Mutations in a minibinder against cytochrome b-c1 complex subunit 7

The binder covers a broad, mostly helical surface of cytochrome b-c1 complex subunit 7 from Kluyveromyces lactis. Leucine, isoleucine and aromatic side chains from the target's N-terminal half make up much of this surface, with charged residues among them and further contacts near the C-terminus. The binder has 80 residues and four helices. All structures, gains, losses and neutral results described here are computed estimates rather than measurements.

Target sequence: MPQTFTSIAKIGDYILRTPALAKVVVPIAHQFINLSGYRKMGLRFDDLIEEENELAQTALRRLPADESYARIYRIINAHQLSLSHHLLPKDKWTKPEDDIPYLTPYLLEAEAFVKEKEELDNLEVAK

Starting binder sequence: GGHGSISDLAEAMFAEAFEKILPLYKALFEIVEEIEEELEEEEDDAEEALAIYASSEDPEALHEVAAFVYALRRYFRSQQ

The predicted pose of the binder on its target:
């Protein structure tokens, strides 16, 4: 069950390098972003990555302090907006250029660490 | 519900988006699975994945497509 951030990056790259796929998938992905509405609440996509697992917690522990505080602030603010059924004013929506995959590098590094540990554990068992 | 986890909020946002594009998401999920199957014949490497993000000619498109793939897989998992 290899639903990894490594595979997601490779799938995304494959799609963009395949014109027939890109022509279909890129507009649909863009529409998905708009319909989800997370930018209208001041969020970045990486704020929404599931955190109730060891991989995500490893990545979050390595996040620089200023990025970690900003993430928490964005999430708390979005939660308050959700409870009150409001959106931010349009001039405060997350712009596409500000929707940075800031957690993704740390997730990828955490996956590399897990894979390296599994390889070492397999060497200890394999005879 | 909306009782405080970002995971609950994310699931609600993804579900709302996919319900509005419902006829497409199953076909798109199958396409993503076929791509992953082809890529599994290659060695996975996190350094390669990091390089993809660092060298992308269209980083906004890459991010949006990667976000869509993540959300699609997460949504489809919740429907099973």

Every mutation is in the binder. Each mutant is compared with the parent sequence, meaning the best design up to that point.

1. Glu43 to Tyr with Arg77 to His ranks about level with the starting sequence, which remains the parent. Tyr43 keeps the loop's backbone hydrogen bond to target Lys10 and adds contact with target Met1. On helix 4, His77 gives up the arginine's salt bridge to target Glu50, suggesting that this charge pair is dispensable.

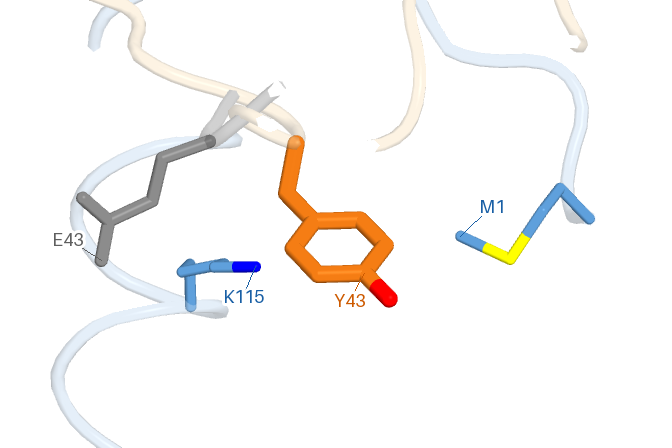
Glu43 to Tyr near target Met1 and Lys115, with the old side chain gray, the new one orange and target residues blue. Only one of the repeated predictions is pictured each time, with dashes for its possible hydrogen bonds; the text counts only contacts that most of the models share.

2. Ala27 to Ser with Asp44 to Leu comes out slightly ahead in the prediction and becomes the parent sequence. Position 27, on helix 2, has no lasting target contact in either form. In the loop, Leu44 trades a salt bridge with target Lys10 for packing against target Met1 and Lys10, keeping the backbone hydrogen bond to target Lys115. A lysine's hydrocarbon stem can suit leucine, but neither mutation can be credited separately.

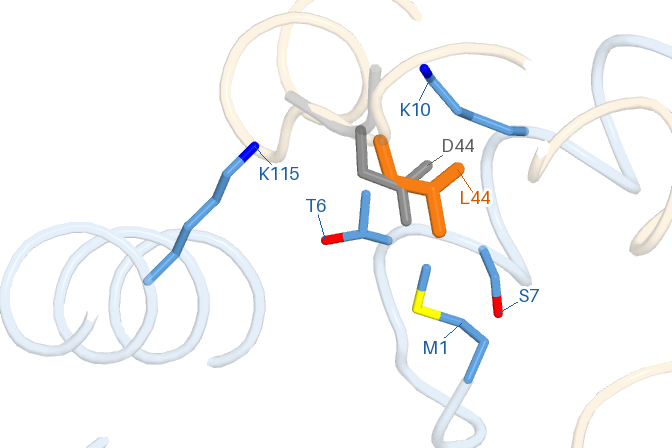
Asp44 to Leu with target Met1, Thr6, Ser7, Lys10 and Lys115.

3. Ala17 to Ile makes the modelled interaction stronger and is carried forward. On helix 1, alanine lies against target Phe32, Leu35 and Ser36, whereas isoleucine meets target Ser36, Tyr38 and Met41. The larger nonpolar side chain probably fills this mostly hydrophobic patch more completely. The gain comes even though binder Glu38 loses its hydrogen bond to target Tyr14.

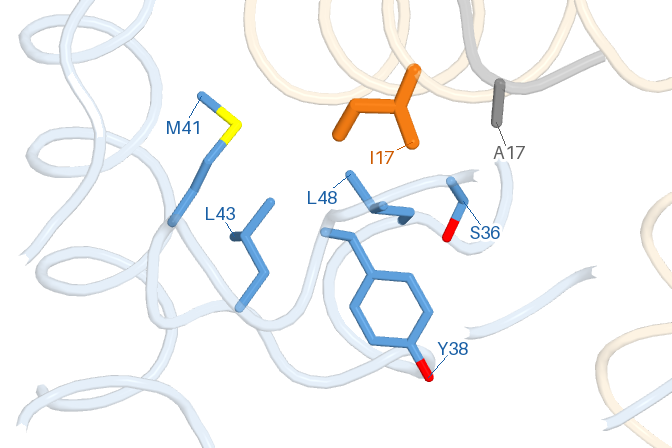
Ala17 to Ile with target Ser36, Tyr38, Met41, Leu43 and Leu48, the old binder overlaid on the new pose.

4. Val32 to Leu leaves the ranking essentially unchanged and is not kept. Both side chains rest on target Ile11 from helix 2, so the extra carbon finds no new partner.

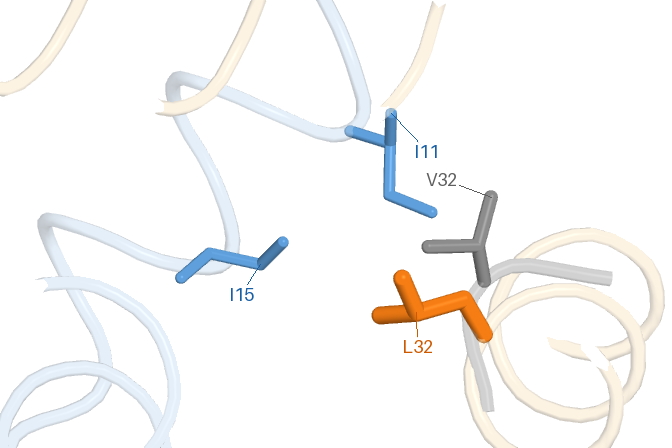
Val32 to Leu beside target Ile11 and Ile15.

5. Tyr25 to Leu ranks far worse and is dropped. In the parent sequence, this helix 2 tyrosine lies against target Ile28 and Phe32 and hydrogen-bonds to target Gln31. Leucine holds none of these contacts. It has no hydroxyl and presumably too little reach, so hydrophobic character alone seems insufficient here.

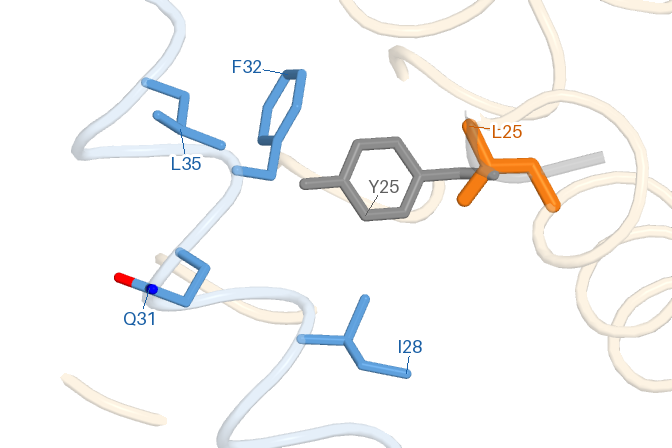
Tyr25 to Leu with target Ile28, Gln31, Phe32 and Leu35.

6. Phe18 to Tyr makes the modelled interaction much weaker, and phenylalanine stays. From helix 1, Phe18 nestles among target Phe32, Ser36, Tyr38, Phe45 and Leu48, of which tyrosine retains only Phe32. A likely reason is that the added hydroxyl is costly to bury in a close, mostly nonpolar site without a hydrogen-bond partner.

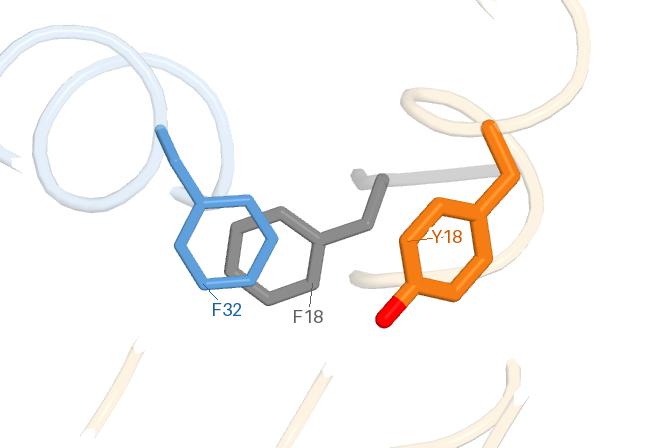
Phe18 to Tyr beside target Phe32, the old binder overlaid on the new pose.

7. Ser27 to Ala, Ala66 to Val and Arg73 to Leu are together neutral in the prediction and are not adopted. Position 27 stays off the interface, while Val66 on helix 4 settles against target Ile8, which alanine only grazes. Leu73 exchanges a hydrogen bond to target Ser7 for packing on target Gln3 and Ile8. The added nonpolar contact brings no net benefit.

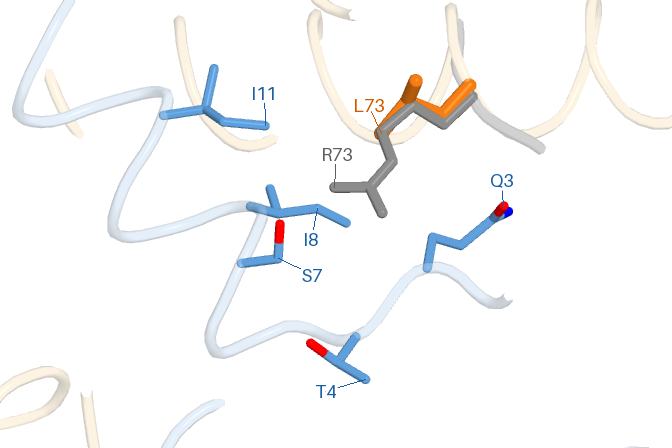
Arg73 to Leu with target Gln3, Thr4, Ser7, Ile8 and Ile11.

8. Ile6 to Ala, Ile21 to Tyr and Leu44 to Asp rank on a par with the parent sequence, which stands. Position 6 on helix 1 shifts from target Ile72 and Ile76 to target Ile75, and Asp44 restores the salt bridge to target Lys10. Tyr21, in a loop, loses the isoleucine's contacts with target Phe32, Leu35 and Ser36. The contacts do not explain why that loss is tolerated.

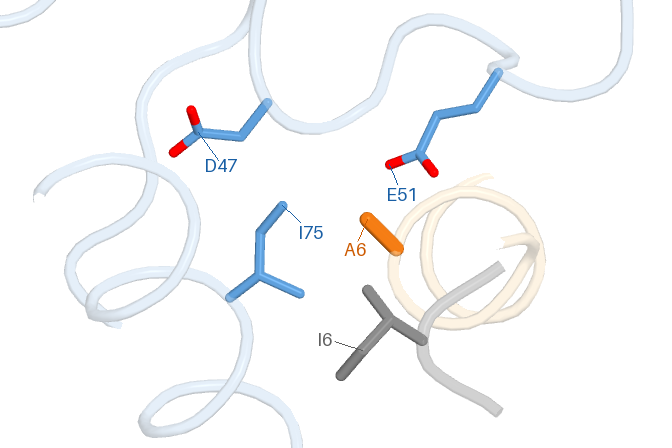
Ile6 to Ala with target Asp47, Glu51 and Ile75, the old binder overlaid on the new pose.

9. Ser7 to Asn with Ala46 to Met is expected neither to help nor to hurt, and is set aside. Asn7 on helix 1 preserves the hydrogen bond to target Glu52 and also touches target Glu51. Met46 on helix 3 leans on target Leu108 and Glu109, which alanine scarcely reaches, but this closer fit apparently adds little.

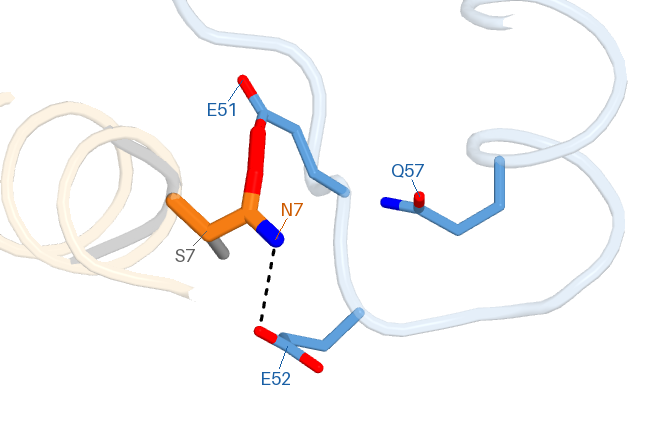
Ser7 to Asn with target Glu51, Glu52 and Gln57.

10. Ser7 to His with Ala10 to Tyr comes out behind in the prediction and is discarded. His7 loses the hydrogen bond to target Glu52. One helical turn along, Tyr10 presses on target Leu48, where alanine lightly brushes target Asp47, Leu48, Glu51 and Ile75. The missing bond or crowding by the ring could be responsible, and this mutant cannot separate them.

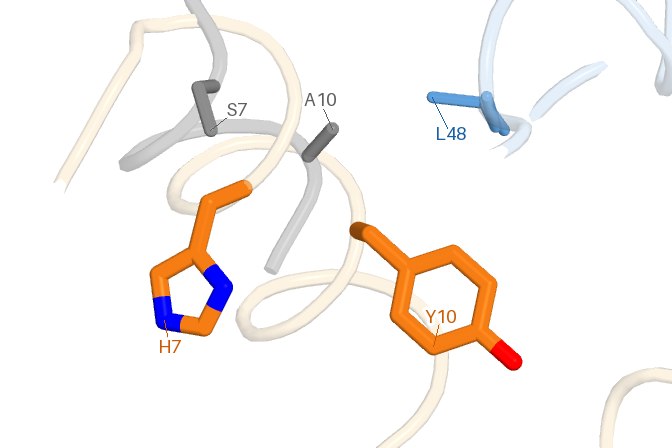
Ala10 to Tyr and Ser7 to His with target Leu48, the old binder overlaid on the new pose.

11. Ile6 to His, Tyr53 to Gln and Arg73 to Met together weaken the modelled interaction and are not kept. His6 leaves target Ile72 and Ile76 for target Ile75 and hydrogen bonds with target Glu51 and the Asp47 backbone. On helix 3, Gln53 keeps target Thr104 but loses the ring's contacts with target Ala9 and Leu108. Met73 swaps the bond to target Ser7 for contact with target Ile8. Since other replacements at 6 and 73 are tolerated, the lost ring is a plausible cause, though it is not isolated.

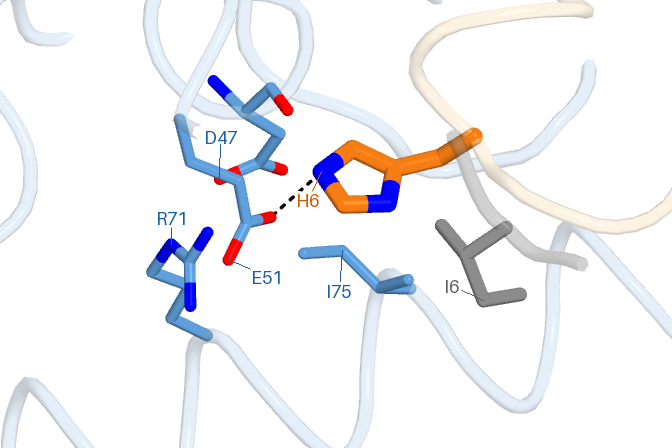
Ile6 to His with target Asp47, Glu51, Arg71 and Ile75, the old binder overlaid on the new pose.

12. Leu44 to Asp, now alone, ranks about the same, so leucine remains. Packing on target Thr6 and Lys10 gives way to a salt bridge with that lysine and a backbone hydrogen bond to target Lys115. The two chemistries appear interchangeable here, which cautions against attributing the small gain of mutant 2 to leucine.

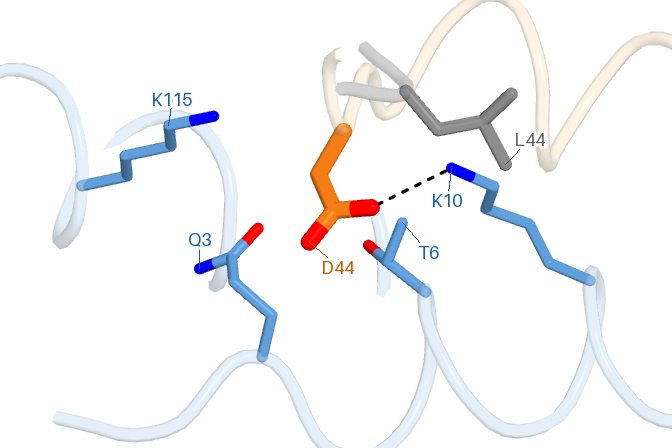
Leu44 to Asp with target Gln3, Thr6, Lys10 and Lys115.

13. Glu16 to Thr with Ile17 to Leu makes no appreciable difference to the prediction, and the parent sequence is retained. Thr16 on helix 1 loses a hydrogen bond to target Ser82. Leu17 covers target Phe32, Leu35 and Ser36 in place of target Ser36, Tyr38 and Met41. These are the partners alanine has in the starting design, suggesting that nonpolar bulk matters more than the exact neighbours.

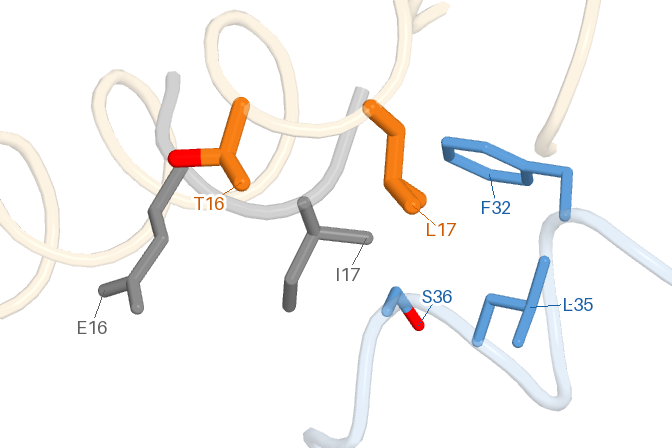
Ile17 to Leu and Glu16 to Thr with target Phe32, Leu35 and Ser36, the old binder overlaid on the new pose.

14. Ile21 to Ser with Glu64 to Tyr comes out even and is not carried forward. Ser21 lets go of target Phe32, Leu35 and Ser36, again without an evident penalty. On helix 4, Tyr64 still lies against target His30 and Ile33 but loses the hydrogen bond to the histidine. It replaces the salt bridge to target Arg39 with packing and a hydrogen bond, which may compensate.

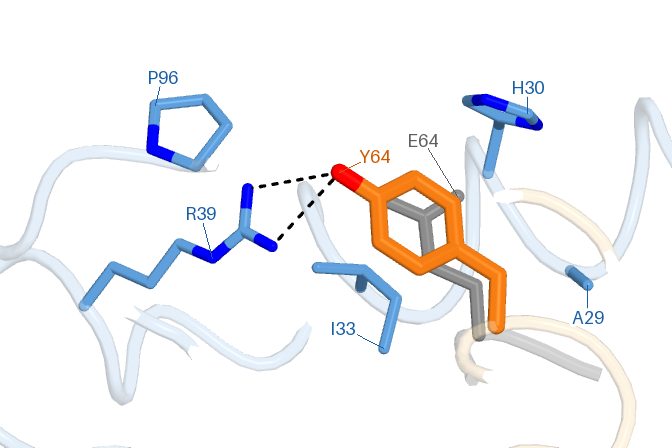
Glu64 to Tyr with target Ala29, His30, Ile33, Arg39 and Pro96.

15. Ile6 to Ala, Leu9 to Val and Ile17 to Leu leave the modelled interaction about as strong as before, and none is kept. Ala6 retains target Ile72 but loses target Ile76, while Val9 adds target Ile75 to its contact with target His79. Leu17 stays on target Tyr38 and Met41, consistent with either leucine or isoleucine serving there.

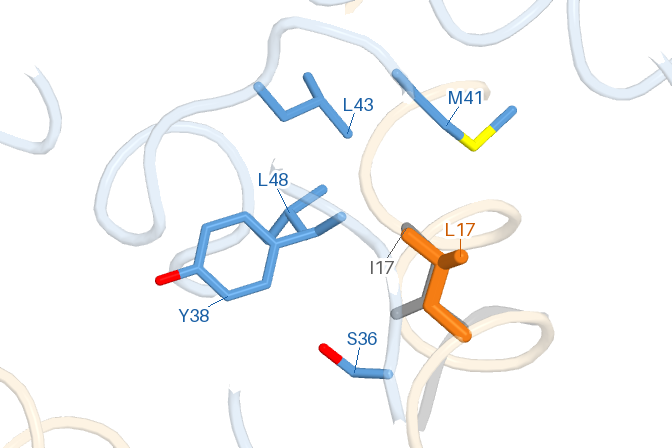
Ile17 to Leu with target Ser36, Tyr38, Met41, Leu43 and Leu48.

16. Gly1 to Gln, Gly2 to His and Glu43 to Gly are expected to help slightly, and this mutant becomes the parent sequence. Positions 1 and 2 make no persistent target contact before or after. Glu43 only skims target Lys115, whereas Gly43 forms a backbone hydrogen bond to target Lys10. Glycine's flexibility may let the loop settle, but glutamate and tyrosine make the same bond in other designs, so the source of the gain is uncertain.

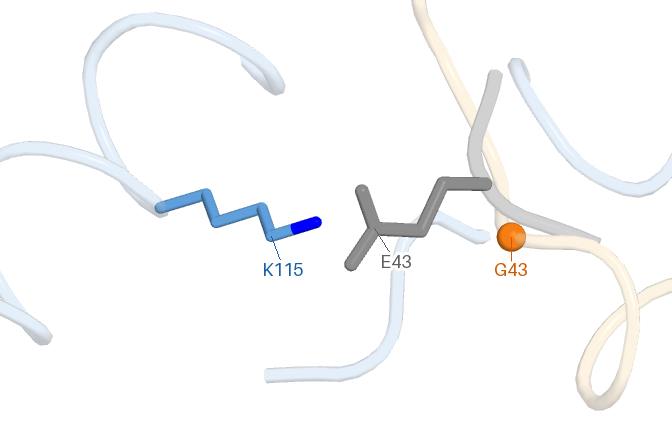
Glu43 to Gly near target Lys115.

17. His63 to Val, Ala67 to Tyr and Arg73 to Gln, all on helix 4, rank level with the new parent sequence and are not adopted. Val63 cannot make the histidine's hydrogen bonds to target Asp99 and hardly reaches target Pro101. Tyr67 keeps target Phe45 and adds target Ile33, while Gln73 hydrogen-bonds to target Gln3 in place of target Ser7. Gains and losses may cancel.

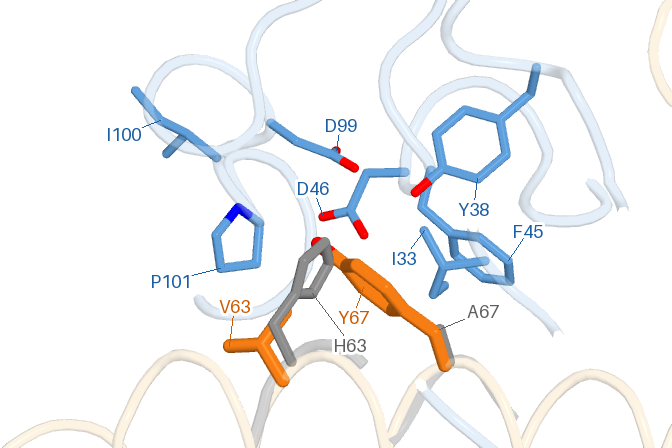
Ala67 to Tyr and His63 to Val with target residues including Ile33, Phe45, Asp99 and Pro101.

18. Gln1 to Asn with Gly4 to Asp is predicted to be neutral, leaving the parent sequence in place. Position 1 still has no stable partner. In the same loop, Gly4 grazes target His79, whereas Asp4 sits near the like charge of target Glu52. Any repulsion may be offset by new bonds from binder Ser5 to target His79 and from binder Arg74 to target Glu50.

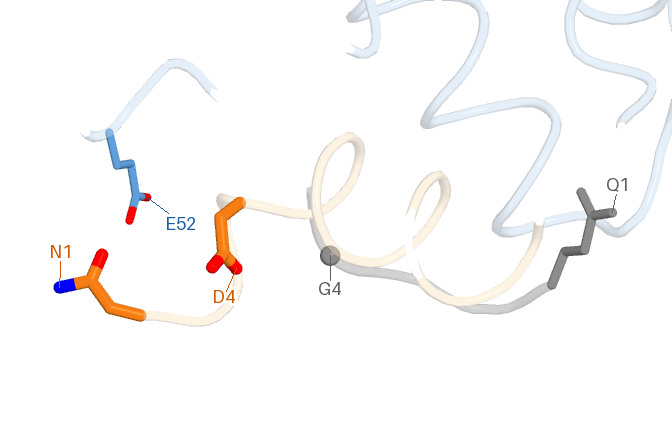
Gly4 to Asp and Gln1 to Asn with target Glu52, the old binder overlaid on the new pose.

The best design overall is mutant 16, which carries Gly1 to Gln, Gly2 to His, Ala17 to Ile, Ala27 to Ser, Glu43 to Gly and Asp44 to Leu. It ranks far better than the starting design, and its interface is predicted with confidence.

Final binder sequence: QHHGSISDLAEAMFAEIFEKILPLYKSLFEIVEEIEEELEEEGLDAEEALAIYASSEDPEALHEVAAFVYALRRYFRSQQ

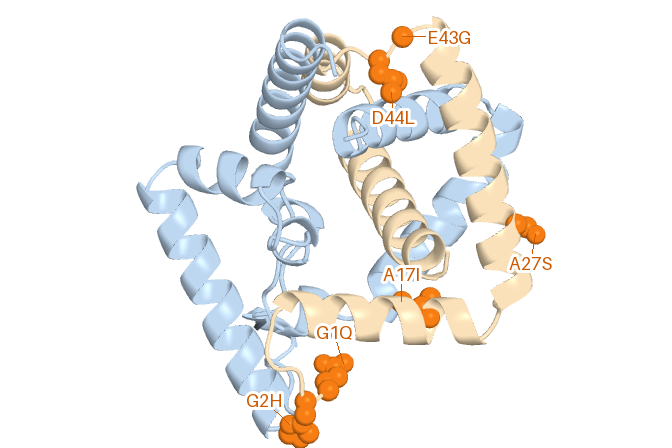
The whole final complex, with the target pale blue, the binder pale orange and side chains that differ from the start as orange spheres.

Against this target, the predictions favor close nonpolar packing on the patch around target Phe32, Tyr38, Phe45 and Leu48. Binder Phe14, Ile17 and Phe18 cover it, with isoleucine preferred to alanine at 17, leucine a comparable alternative there, and phenylalanine strongly preferred to tyrosine at 18. Tyrosine is also strongly favored over leucine at binder position 25, although it is not among the final model's steady contacts and its role may be partly structural.

Elsewhere in the final model, binder Tyr53 lies against target Ala9 and Leu108, and binder Phe68 and Tyr70 cover further hydrophobic surface. None of these is mutated alone, so their importance is inferred mainly from structure. Binder position 44 accepts either leucine or aspartate beside target Lys10, and polar contacts from binder positions 63, 64, 73 and 77 can be exchanged in combined mutants with little predicted change.

The predictions most clearly disfavor adding a hydroxyl at binder position 18 or replacing the ring at 25 with leucine. They also disfavor His7 combined with Tyr10, and His6 combined with Gln53 and Met73, in the binder. Larger side chains at binder positions 32, 46, 66 and 67 bring no net predicted gain in the mutants tried, so added bulk is clearly favored only at position 17.